A nanobody against archaeal ribosomal protein eL20

An arginine on one helix marks this site on eL20, a protein of the archaeal large ribosomal subunit, offering a charged tip for hydrogen bonds and a long stem for nonpolar contact. The site also takes in neighbouring strands and a helix near the C terminus.

Target: MKAFLVTGSFADPRKEQPFSIEMAAEDEASVREKTLSTIGSRHKMKRWQIKIDKVEEIPADKVESHLVKYQIGA

Starting nanobody: QVQLVESGGGLVQTGGSLRLSCAASGRTSDIYATGWFRQAPGKEREFVSSIDIIDDETFYANSVKGRFTISRDNAKNTVYLQMNSLKAEDTAVYYCAALFLNLYGRSPRNYEEYWGQGTQVTVSS

This is the structural model for those sequences.
Amino acid sequence: MKAFLVTGSFADPRKEQPFSIEMAAEDEASVREKTLSTIGSRHKMKRWQIKIDKVEEIPADKVESHLVKYQIGA
Amino acid sequence: QVQLVESGGGLVQTGGSLRLSCAASGRTSDIYATGWFRQAPGKEREFVSSIDIIDDETFYANSVKGRFTISRDNAKNTVYLQMNSLKAEDTAVYYCAALFLNLYGRSPRNYEEYWGQGTQVTVSS
């Protein structure tokens, strides 16, 4: 289980809005899917409205979320 | 805003069982993870268990694996911690915490972390 920082943007009707979110997952493919599902289901967006620009594994001491930090075993 | 209320704490004998509840209210549709932490007197707060809402992936501290089970009820916006085979070292105040997705927030990360007030669990021999 690894911590990732996922950055990208989503289509607000008038302008693209950036996002940056921490997620725990096993690999980049899993974290991409978790991010799309989380944003899509929580804010009722279709996958084509969400663009992921970067997926970066981050070390435990760089994780800001307590839940994510402990999900990876730190 | 989100509010978390824990319930189900109490006094139980060693070897007994207890089920904690964390009921969420407010803008609960933005919650994407919920977890349990505990703090015994004079000790630092420690992680117990968590569940990711989107895929129900569960996480456990080594000290509770095989004894505690986290689960949730979508319809009630409630997360449960079933605690079995309780030991004296499980005595603590148990806190619920949740990650709230905030895509229009002011921080460099798009989440907020909310905490409940805690519920006391006491395990006596």
């Amino acid at each position: 289980m690894k911590a990732f920082l996922v950055t990208g943007s989503f289509a607000d009707p008038r302008k693209e809005q950036p996002f940056s979110i921490e997620m725990a997952a096993e690999d980049e493919a899993s974290v991409r899917e978790k991010t799309l599902s989380t944003i899509g289901s929580r804010h009722k967006m279709k996958r084509w409205q969400i663009k992921i620009d970067k997926v970066e594994e981050i070390p435990a001491d760089k994780v800001e979320s307590h839940l994510v930090k402990y999900q990876i075993g730190a | 805003q989100v509010q978390l209320v824990e319930s189900g704490g109490g006094l139980v004998q060693t070897g007994g069982s207890l089920r904690l509840s964390c009921a969420a209210s407010g803008r609960t549709s933005d919650i994407y993870a919920t977890g349990w932490f505990r703090q015994a007197p004079g000790k630092e707060r420690e992680f117990v268990s968590s569940i990711d809402i989107i895929d129900d992936e569960t996480f456990y501290a080594n000290s509770v694996k095989g004894r505690f089970t986290i689960s949730r009820d979508n319809a009630k916006n409630t997360v449960y911690l079933q605690m079995n085979s309780l030991k004296a070292e499980d005595t603590a105040v148990y806190y619920c915490a949740a990650l709230f997705l905030n895509l229009y927030g002011r921080s460099p990360r798009n989440y907020e972390e909310y905490w409940g007030q805690g519920t006391q669990v006491t395990v006596s021999s």

All structures and binding outcomes here are computed predictions, not measurements. Numbering is sequential along each chain, with no antibody scheme.

At the start, the binder's CDR1 backbone hydrogen-bonds to that arginine, target R42. CDR2 forms salt bridges with target K34, CDR3 stretches from target F10 to H66, and framework phenylalanines cover target L67 and Y70. Each trial makes substitutions in the reference, the best binder so far, and is compared with it.

1. With A97→W, this binder is predicted to grip the target worse. Binder A97, at the base of CDR3, only grazes target L67, and the tryptophan variant cannot be placed reliably. There may be too little room for an indole, and alanine stays.

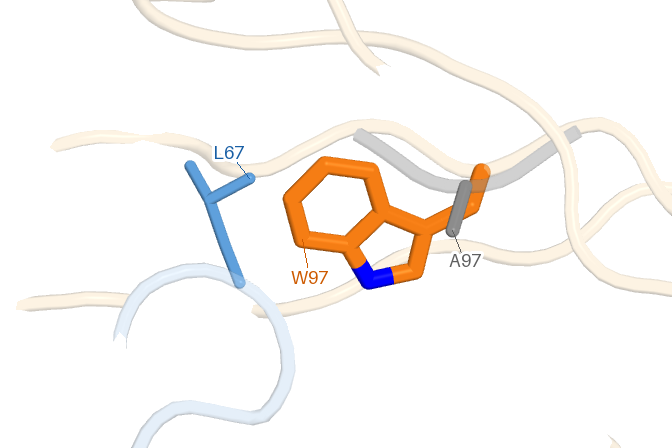
A97→W beside target L67, with the old side chain gray, the new one orange and target residues blue. Only one of the repeated predictions is pictured each time, with dashes for its possible hydrogen bonds; some don't hold up in repeat predictions, and the text doesn't count them.

2. Introduced into the binder, N102→R + Y104→L + R106→Y gives a predicted affinity that is severely compromised. Of these CDR3 residues only Y104 has steady contacts, lying against target F10 and Q17 and hydrogen-bonding to D12. Losing those is a plausible cause, but the variant has no dependable structure to confirm it and is dropped.

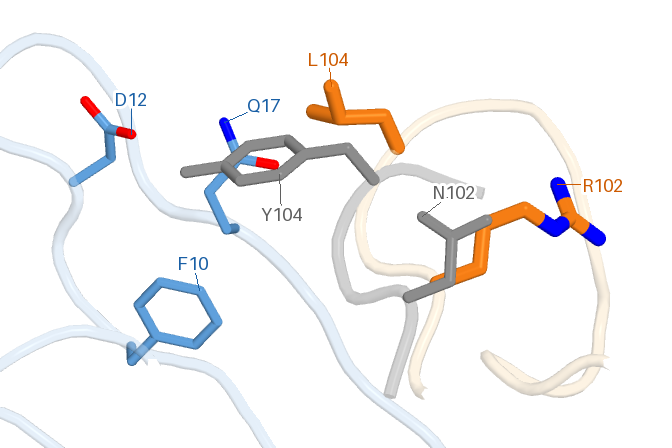
Y104→L and N102→R, with target F10, D12 and Q17.

3. For the A33→I + I53→L + F100→G + N102→R variant, the computed affinity improves. In CDR1, A33 hardly reaches target L67, whereas isoleucine rests against both L67 and Q71. Binder position 53 still just brushes target R42, and positions 100 and 102 have no lasting contact before or after. Better filling beside the C-terminal helix is an attractive explanation, though no substitution is isolated. All four enter the reference.

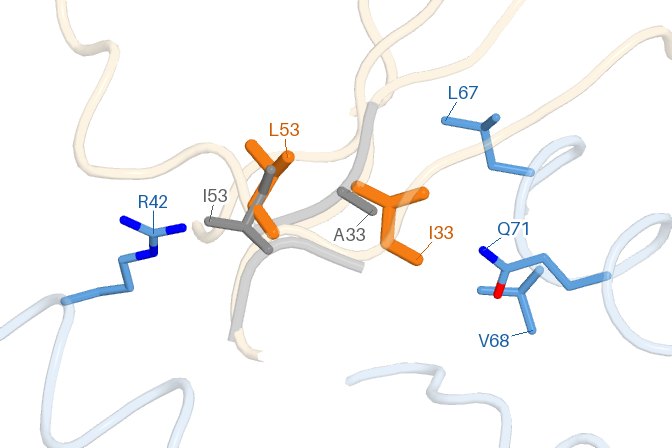
A33→I and I53→L, with target R42, L67, V68 and Q71.

4. For I54→V + L101→I + Y104→L, the model expects binding to hold. In CDR2, valine keeps the contacts with target S37 and T38. Binder I101 retains target T38 but exchanges I21 and R42 for I39. Binder L104 gives up target F10 and D12 while making backbone hydrogen bonds with Q17 and P18. The trades seem to cancel, and the reference is unchanged.

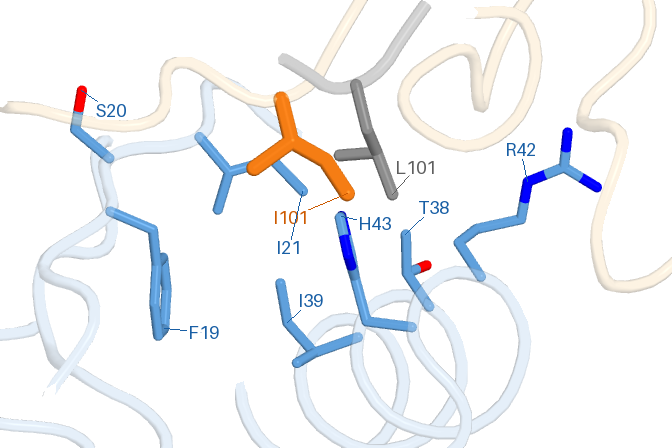
L101→I among target I21, T38, I39, R42 and H43.

5. In the presence of Y32→W + L53→S + E57→N + F59→W, modelled binding appears diminished. Binder W32 still covers target M23 and T38 but lacks tyrosine's hydrogen bond to the E22 backbone, and neutral N57 forfeits the salt bridge to target K34. New hydrogen bonds, from S53 to target R42 and from W59 to the target Q71 backbone, apparently fail to compensate. None is kept.

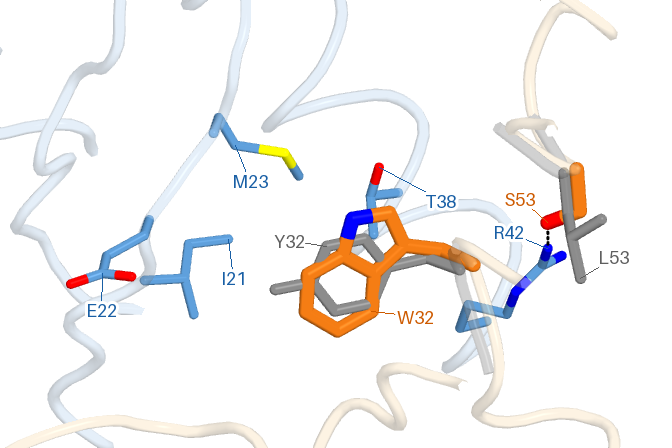
Y32→W and L53→S, with target E22, M23, T38 and R42.

6. S50→T + D52→E + Y104→G on the target: a large predicted impairment. In CDR2, T50 loses serine's hydrogen bond to target Q71, while E52 preserves the polar links to target K34 and Q71. Glycine at 104 removes the ring that lay against target F10, leaving a backbone hydrogen bond to Q17. Either loss could matter, and the set is discarded.

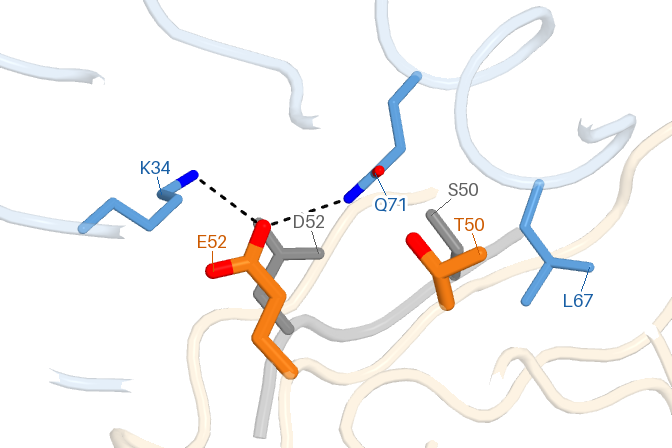
D52→E and S50→T, with target K34, L67 and Q71.

7. With Y104→L alone, this binder is expected to grip the target worse. Leucine touches target P18 in place of F10, D12 and Q17, and has no hydroxyl to offer D12. Tyrosine stays, probably favored for combining a broad ring with a polar tip. By inference, the other substitutions in trial 4 offset this cost.

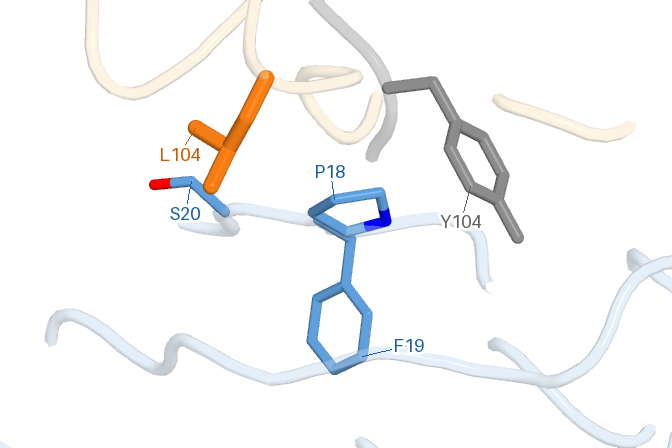
Y104→L near target P18, F19 and S20, with the old binder laid onto the new pose.

8. Introduced into the binder, L99→A sharply compromises the computed affinity. This CDR3 leucine leans on target S65, whereas alanine scarcely reaches S65 or L67. Binder I33 and D52 also lose their hold on target Q71, suggesting that in this setting the leucine helps seat the binder against the C-terminal helix. The reference stands.

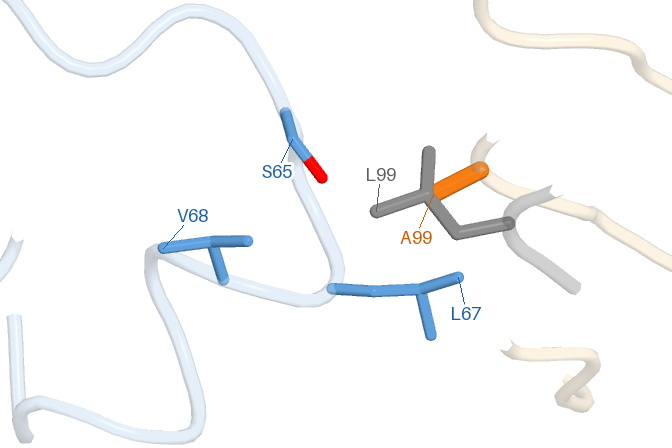
L99→A beside target S65, L67 and V68.

9. For the L99→A + L101→I + Y111→E variant, the predicted affinity improves. Binder A99 again makes little contact, and I101 keeps target I21 and R42 while swapping T38 for the more hydrophobic I39. Binder Y111 had engaged target I21, E22 and E64, but glutamate finds no steady partner. The binder shifts, gaining backbone hydrogen bonds from T28 and S29 to target R42 and H43, and losing the links from S50 to target Q71 and from D52 to target K34. The new seating may explain why alanine is now tolerated. All three are carried forward.

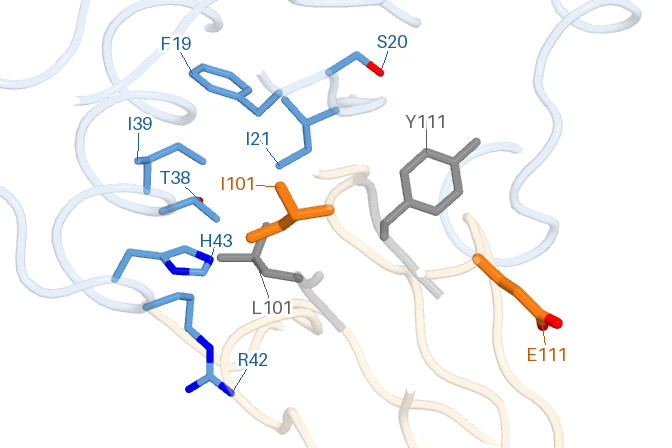
L101→I and Y111→E, with target I21, T38, I39, R42 and H43.

10. For E112→Y, the model expects binding to fall steeply. This CDR3 glutamate sits close to target E22 and E64, so removing its charge might seem helpful. Yet the tyrosine variant finds no convincing placement, a result the contacts do not explain. Glutamate remains.

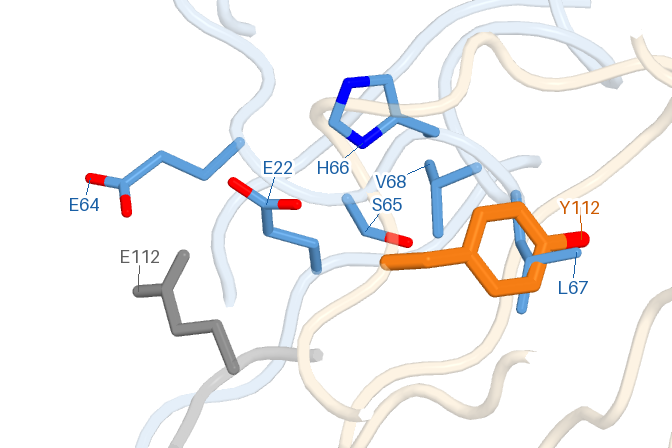
E112→Y near target E22, E64 and H66, with the variant laid onto the earlier design's pose.

11. In the presence of Y32→G + I101→V + E113→D, predicted binding appears greatly diminished. Each shortens a well-engaged side chain: Y32 covers target I21, M23 and T38, I101 meets target I21, I39 and R42, and E113 hydrogen-bonds along target S65 to L67. Lost reach is a likely cause, but the variant's pose is uncertain and the blame cannot be divided. The reference is retained.

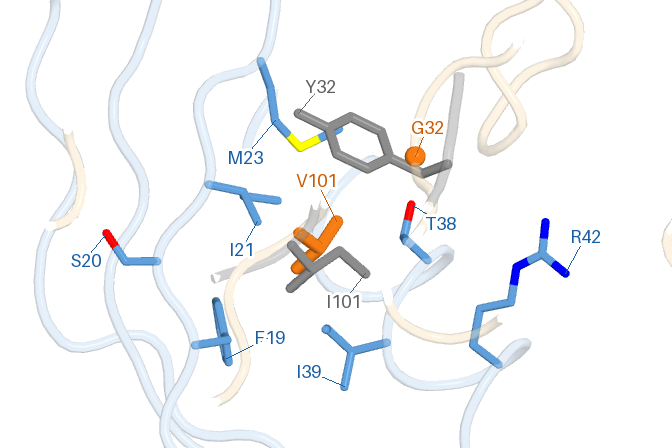
I101→V and Y32→G, with target I21, M23, T38, I39 and R42.

12. S50→Y on the target: probable severe impairment, by prediction. Binder S50 now only skims target L67 and Q71, and the tyrosine variant yields no trustworthy complex. As at position 97, light contact need not mean there is space for a ring. Serine is kept.

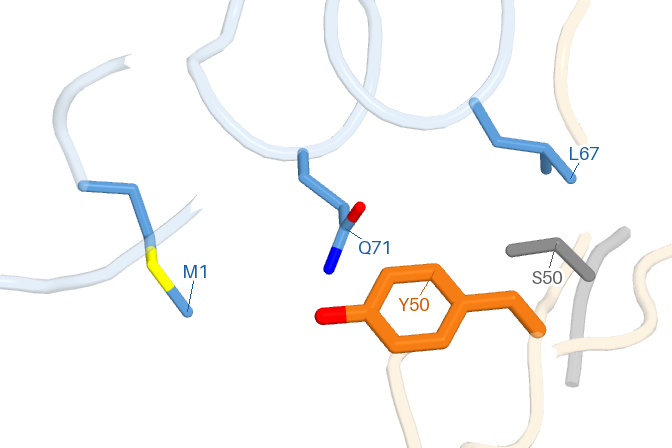
S50→Y with target M1, L67 and Q71.

13. With I31→N, this binder is modelled to grip the target far worse. The backbone hydrogen bond from position 31 to target R42 survives, but the binder moves, and T28, S29 and Y32 lose contacts with target R42, H43 and I21 respectively. Isoleucine stays, and its role may be to hold CDR1 in shape.

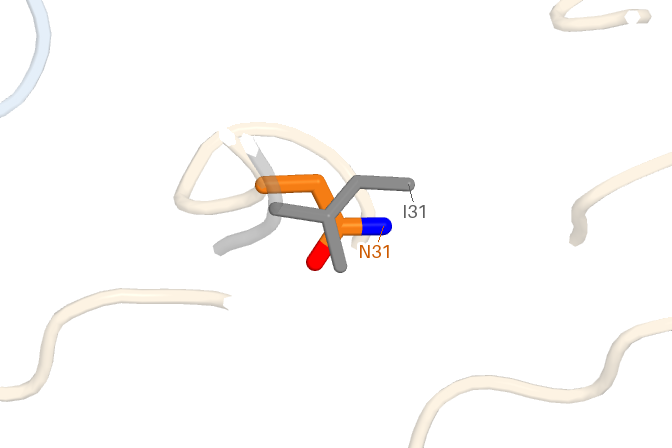
I31→N with the old binder laid onto the new pose and no target residue near enough to draw.

14. Introduced into the binder, I54→V gives a predicted affinity that is improved. Valine touches the same target residues as isoleucine, T38, S41 and R42. Meanwhile binder L53 settles against target R42, and binder R106 against target Q17. A slightly smaller branched side chain may let CDR2 fit the helix more closely. V54 joins the reference.

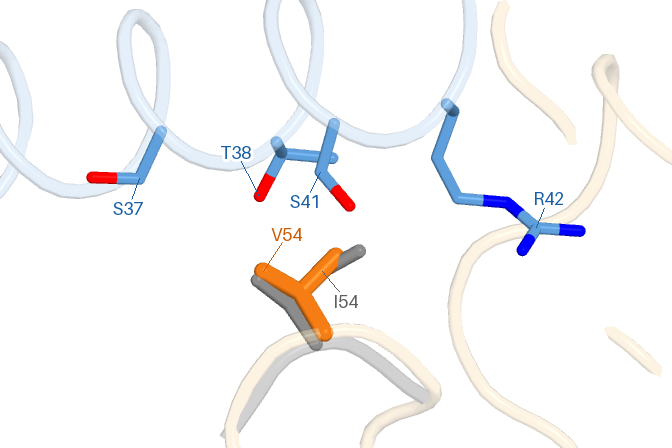
I54→V against target S37, T38, S41 and R42.

15. For the I101→L + R102→N + Y104→G variant, the computed affinity declines steeply. In the reference, binder R102 and Y104 pair backbone to backbone with target S20 and P18, and the tyrosine lies along target P18 to S20. Glycine removes that surface and may loosen the pairing, although the two reversions could contribute. No reliable pose emerges, and nothing is adopted.

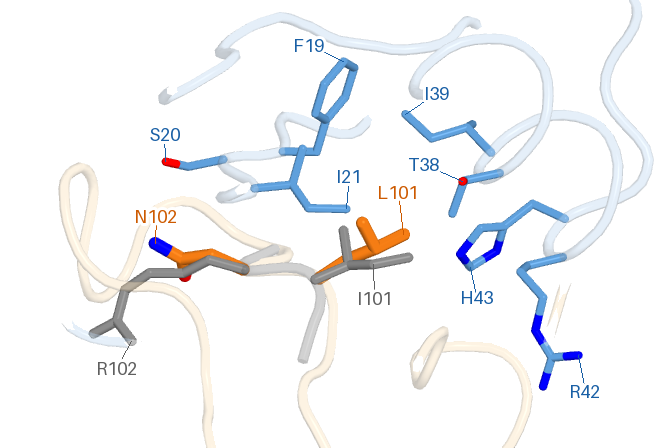
I101→L and R102→N, with target F19, S20, I21, I39 and R42.

16. For L53→V + F59→R + I101→L + E112→R, the model expects binding to fall. Binder V53 and R59 maintain contact with target R42 and Q71 respectively, while L101 keeps target I21 and I39 but loses R42. Binder R112 replaces an unfavorable charge pairing with a salt bridge to target E64 and a hydrogen bond to S20. Better charge matching evidently cannot carry this combination, which is set aside.

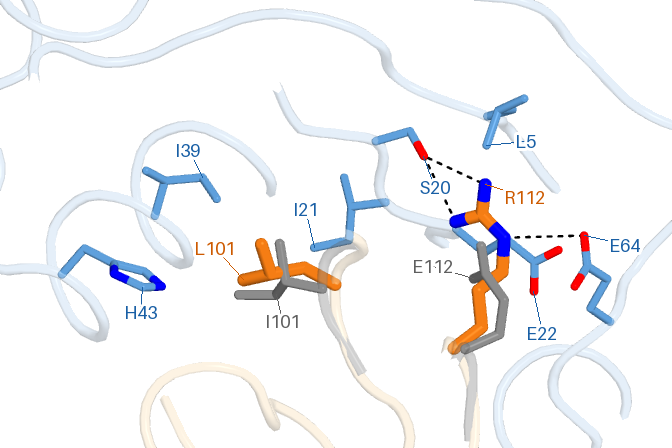
I101→L and E112→R, with target S20, I21, E22, I39 and E64.

17. In the presence of I31→W + A98→Y + E113→H, modelled binding appears much diminished. Histidine is unlikely to reproduce the way binder E113 accepts hydrogen bonds from the target H66 and L67 backbone. The other rings may disturb CDR1 near target R42, or crowd target L67, which binder A98 only grazes. Without a credible pose these remain guesses, and the reference stays.

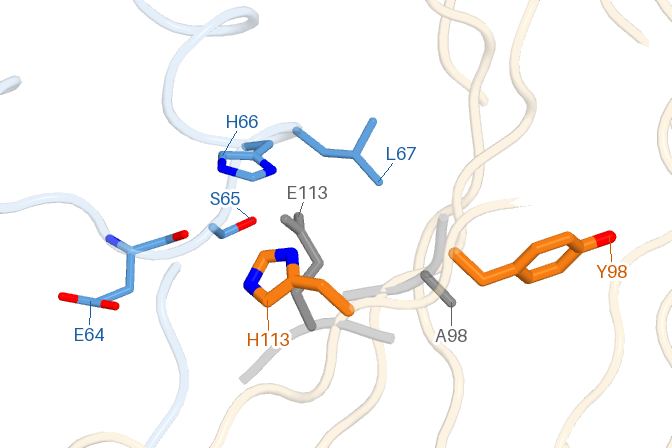
E113→H and A98→Y, with target E64, S65, H66 and L67.

18. Y32→R + V54→I + L103→V on the target: a large impairment is expected. Arginine brings charge where Y32 covers target I21 and M23, I54 undoes the gain of trial 14, and valine shortens a CDR3 side chain that reaches target F10 and Q17. Each could hurt, but the variant's placement is unresolved. None goes forward.

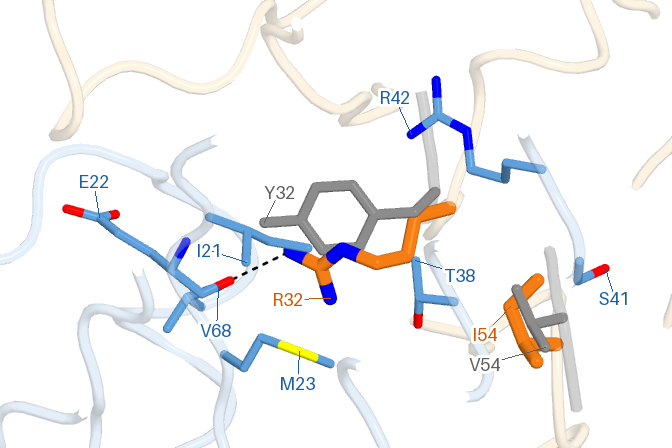
Y32→R and V54→I, with target I21, M23, T38, S41 and R42.

19. With T28→W + Y32→F + S50→G, this binder is predicted to grip the target worse. Position 28 loses its backbone hydrogen bond to target R42. Binder F32 keeps target I21 and M23 and trades T38 for V68, but has no hydroxyl for the E22 backbone. Binder G50 gives up a faint touch on target L67. The missing hydrogen bonds are a reasonable explanation, and the reference is kept.

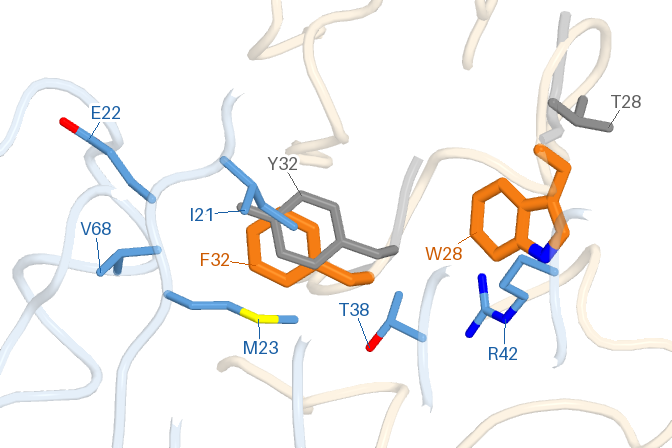
Y32→F and T28→W, with target I21, E22, M23, R42 and V68.

The best design overall is that of trial 14, carrying A33→I + I53→L + I54→V + L99→A + F100→G + L101→I + N102→R + Y111→E. It is predicted to bind far better than the start, with a confidently modelled interface.

Final nanobody: QVQLVESGGGLVQTGGSLRLSCAASGRTSDIYITGWFRQAPGKEREFVSSIDLVDDETFYANSVKGRFTISRDNAKNTVYLQMNSLKAEDTAVYYCAAAGIRLYGRSPRNEEEYWGQGTQVTVSS

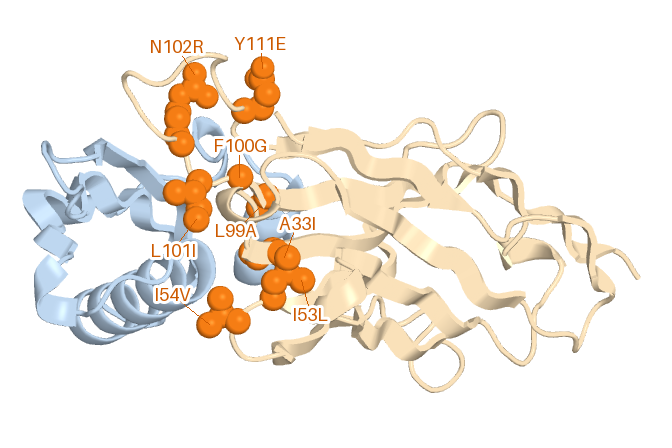
The whole final complex, with the target pale blue, the binder pale orange and side chains that differ from the start as orange spheres.

The predictions favor a binder that surrounds target R42, with CDR1 backbone hydrogen bonds and aliphatic side chains at 53, 54 and 101. Valine at 54 is the only gain isolated by a single substitution, and isoleucine at 31 seems to support the arrangement. Along the target's strands, they favor tyrosines at binder 32 and 104, each supplying both a ring and a hydrogen bond, together with backbone pairing from 102 and 104. At the target's C-terminal helix, the preferred design uses glutamate at 113 for hydrogen bonds and binder I33, F37, F47, F59 and W115 for nonpolar cover, though none of these is tested alone.

The predictions disfavor large rings at binder 50, 97 and 112, asparagine at 31, and trimming either of those tyrosines. A new salt bridge is no guarantee of improvement, and context matters: alanine at 99 is costly alone, yet is favored in company with I101 and E111.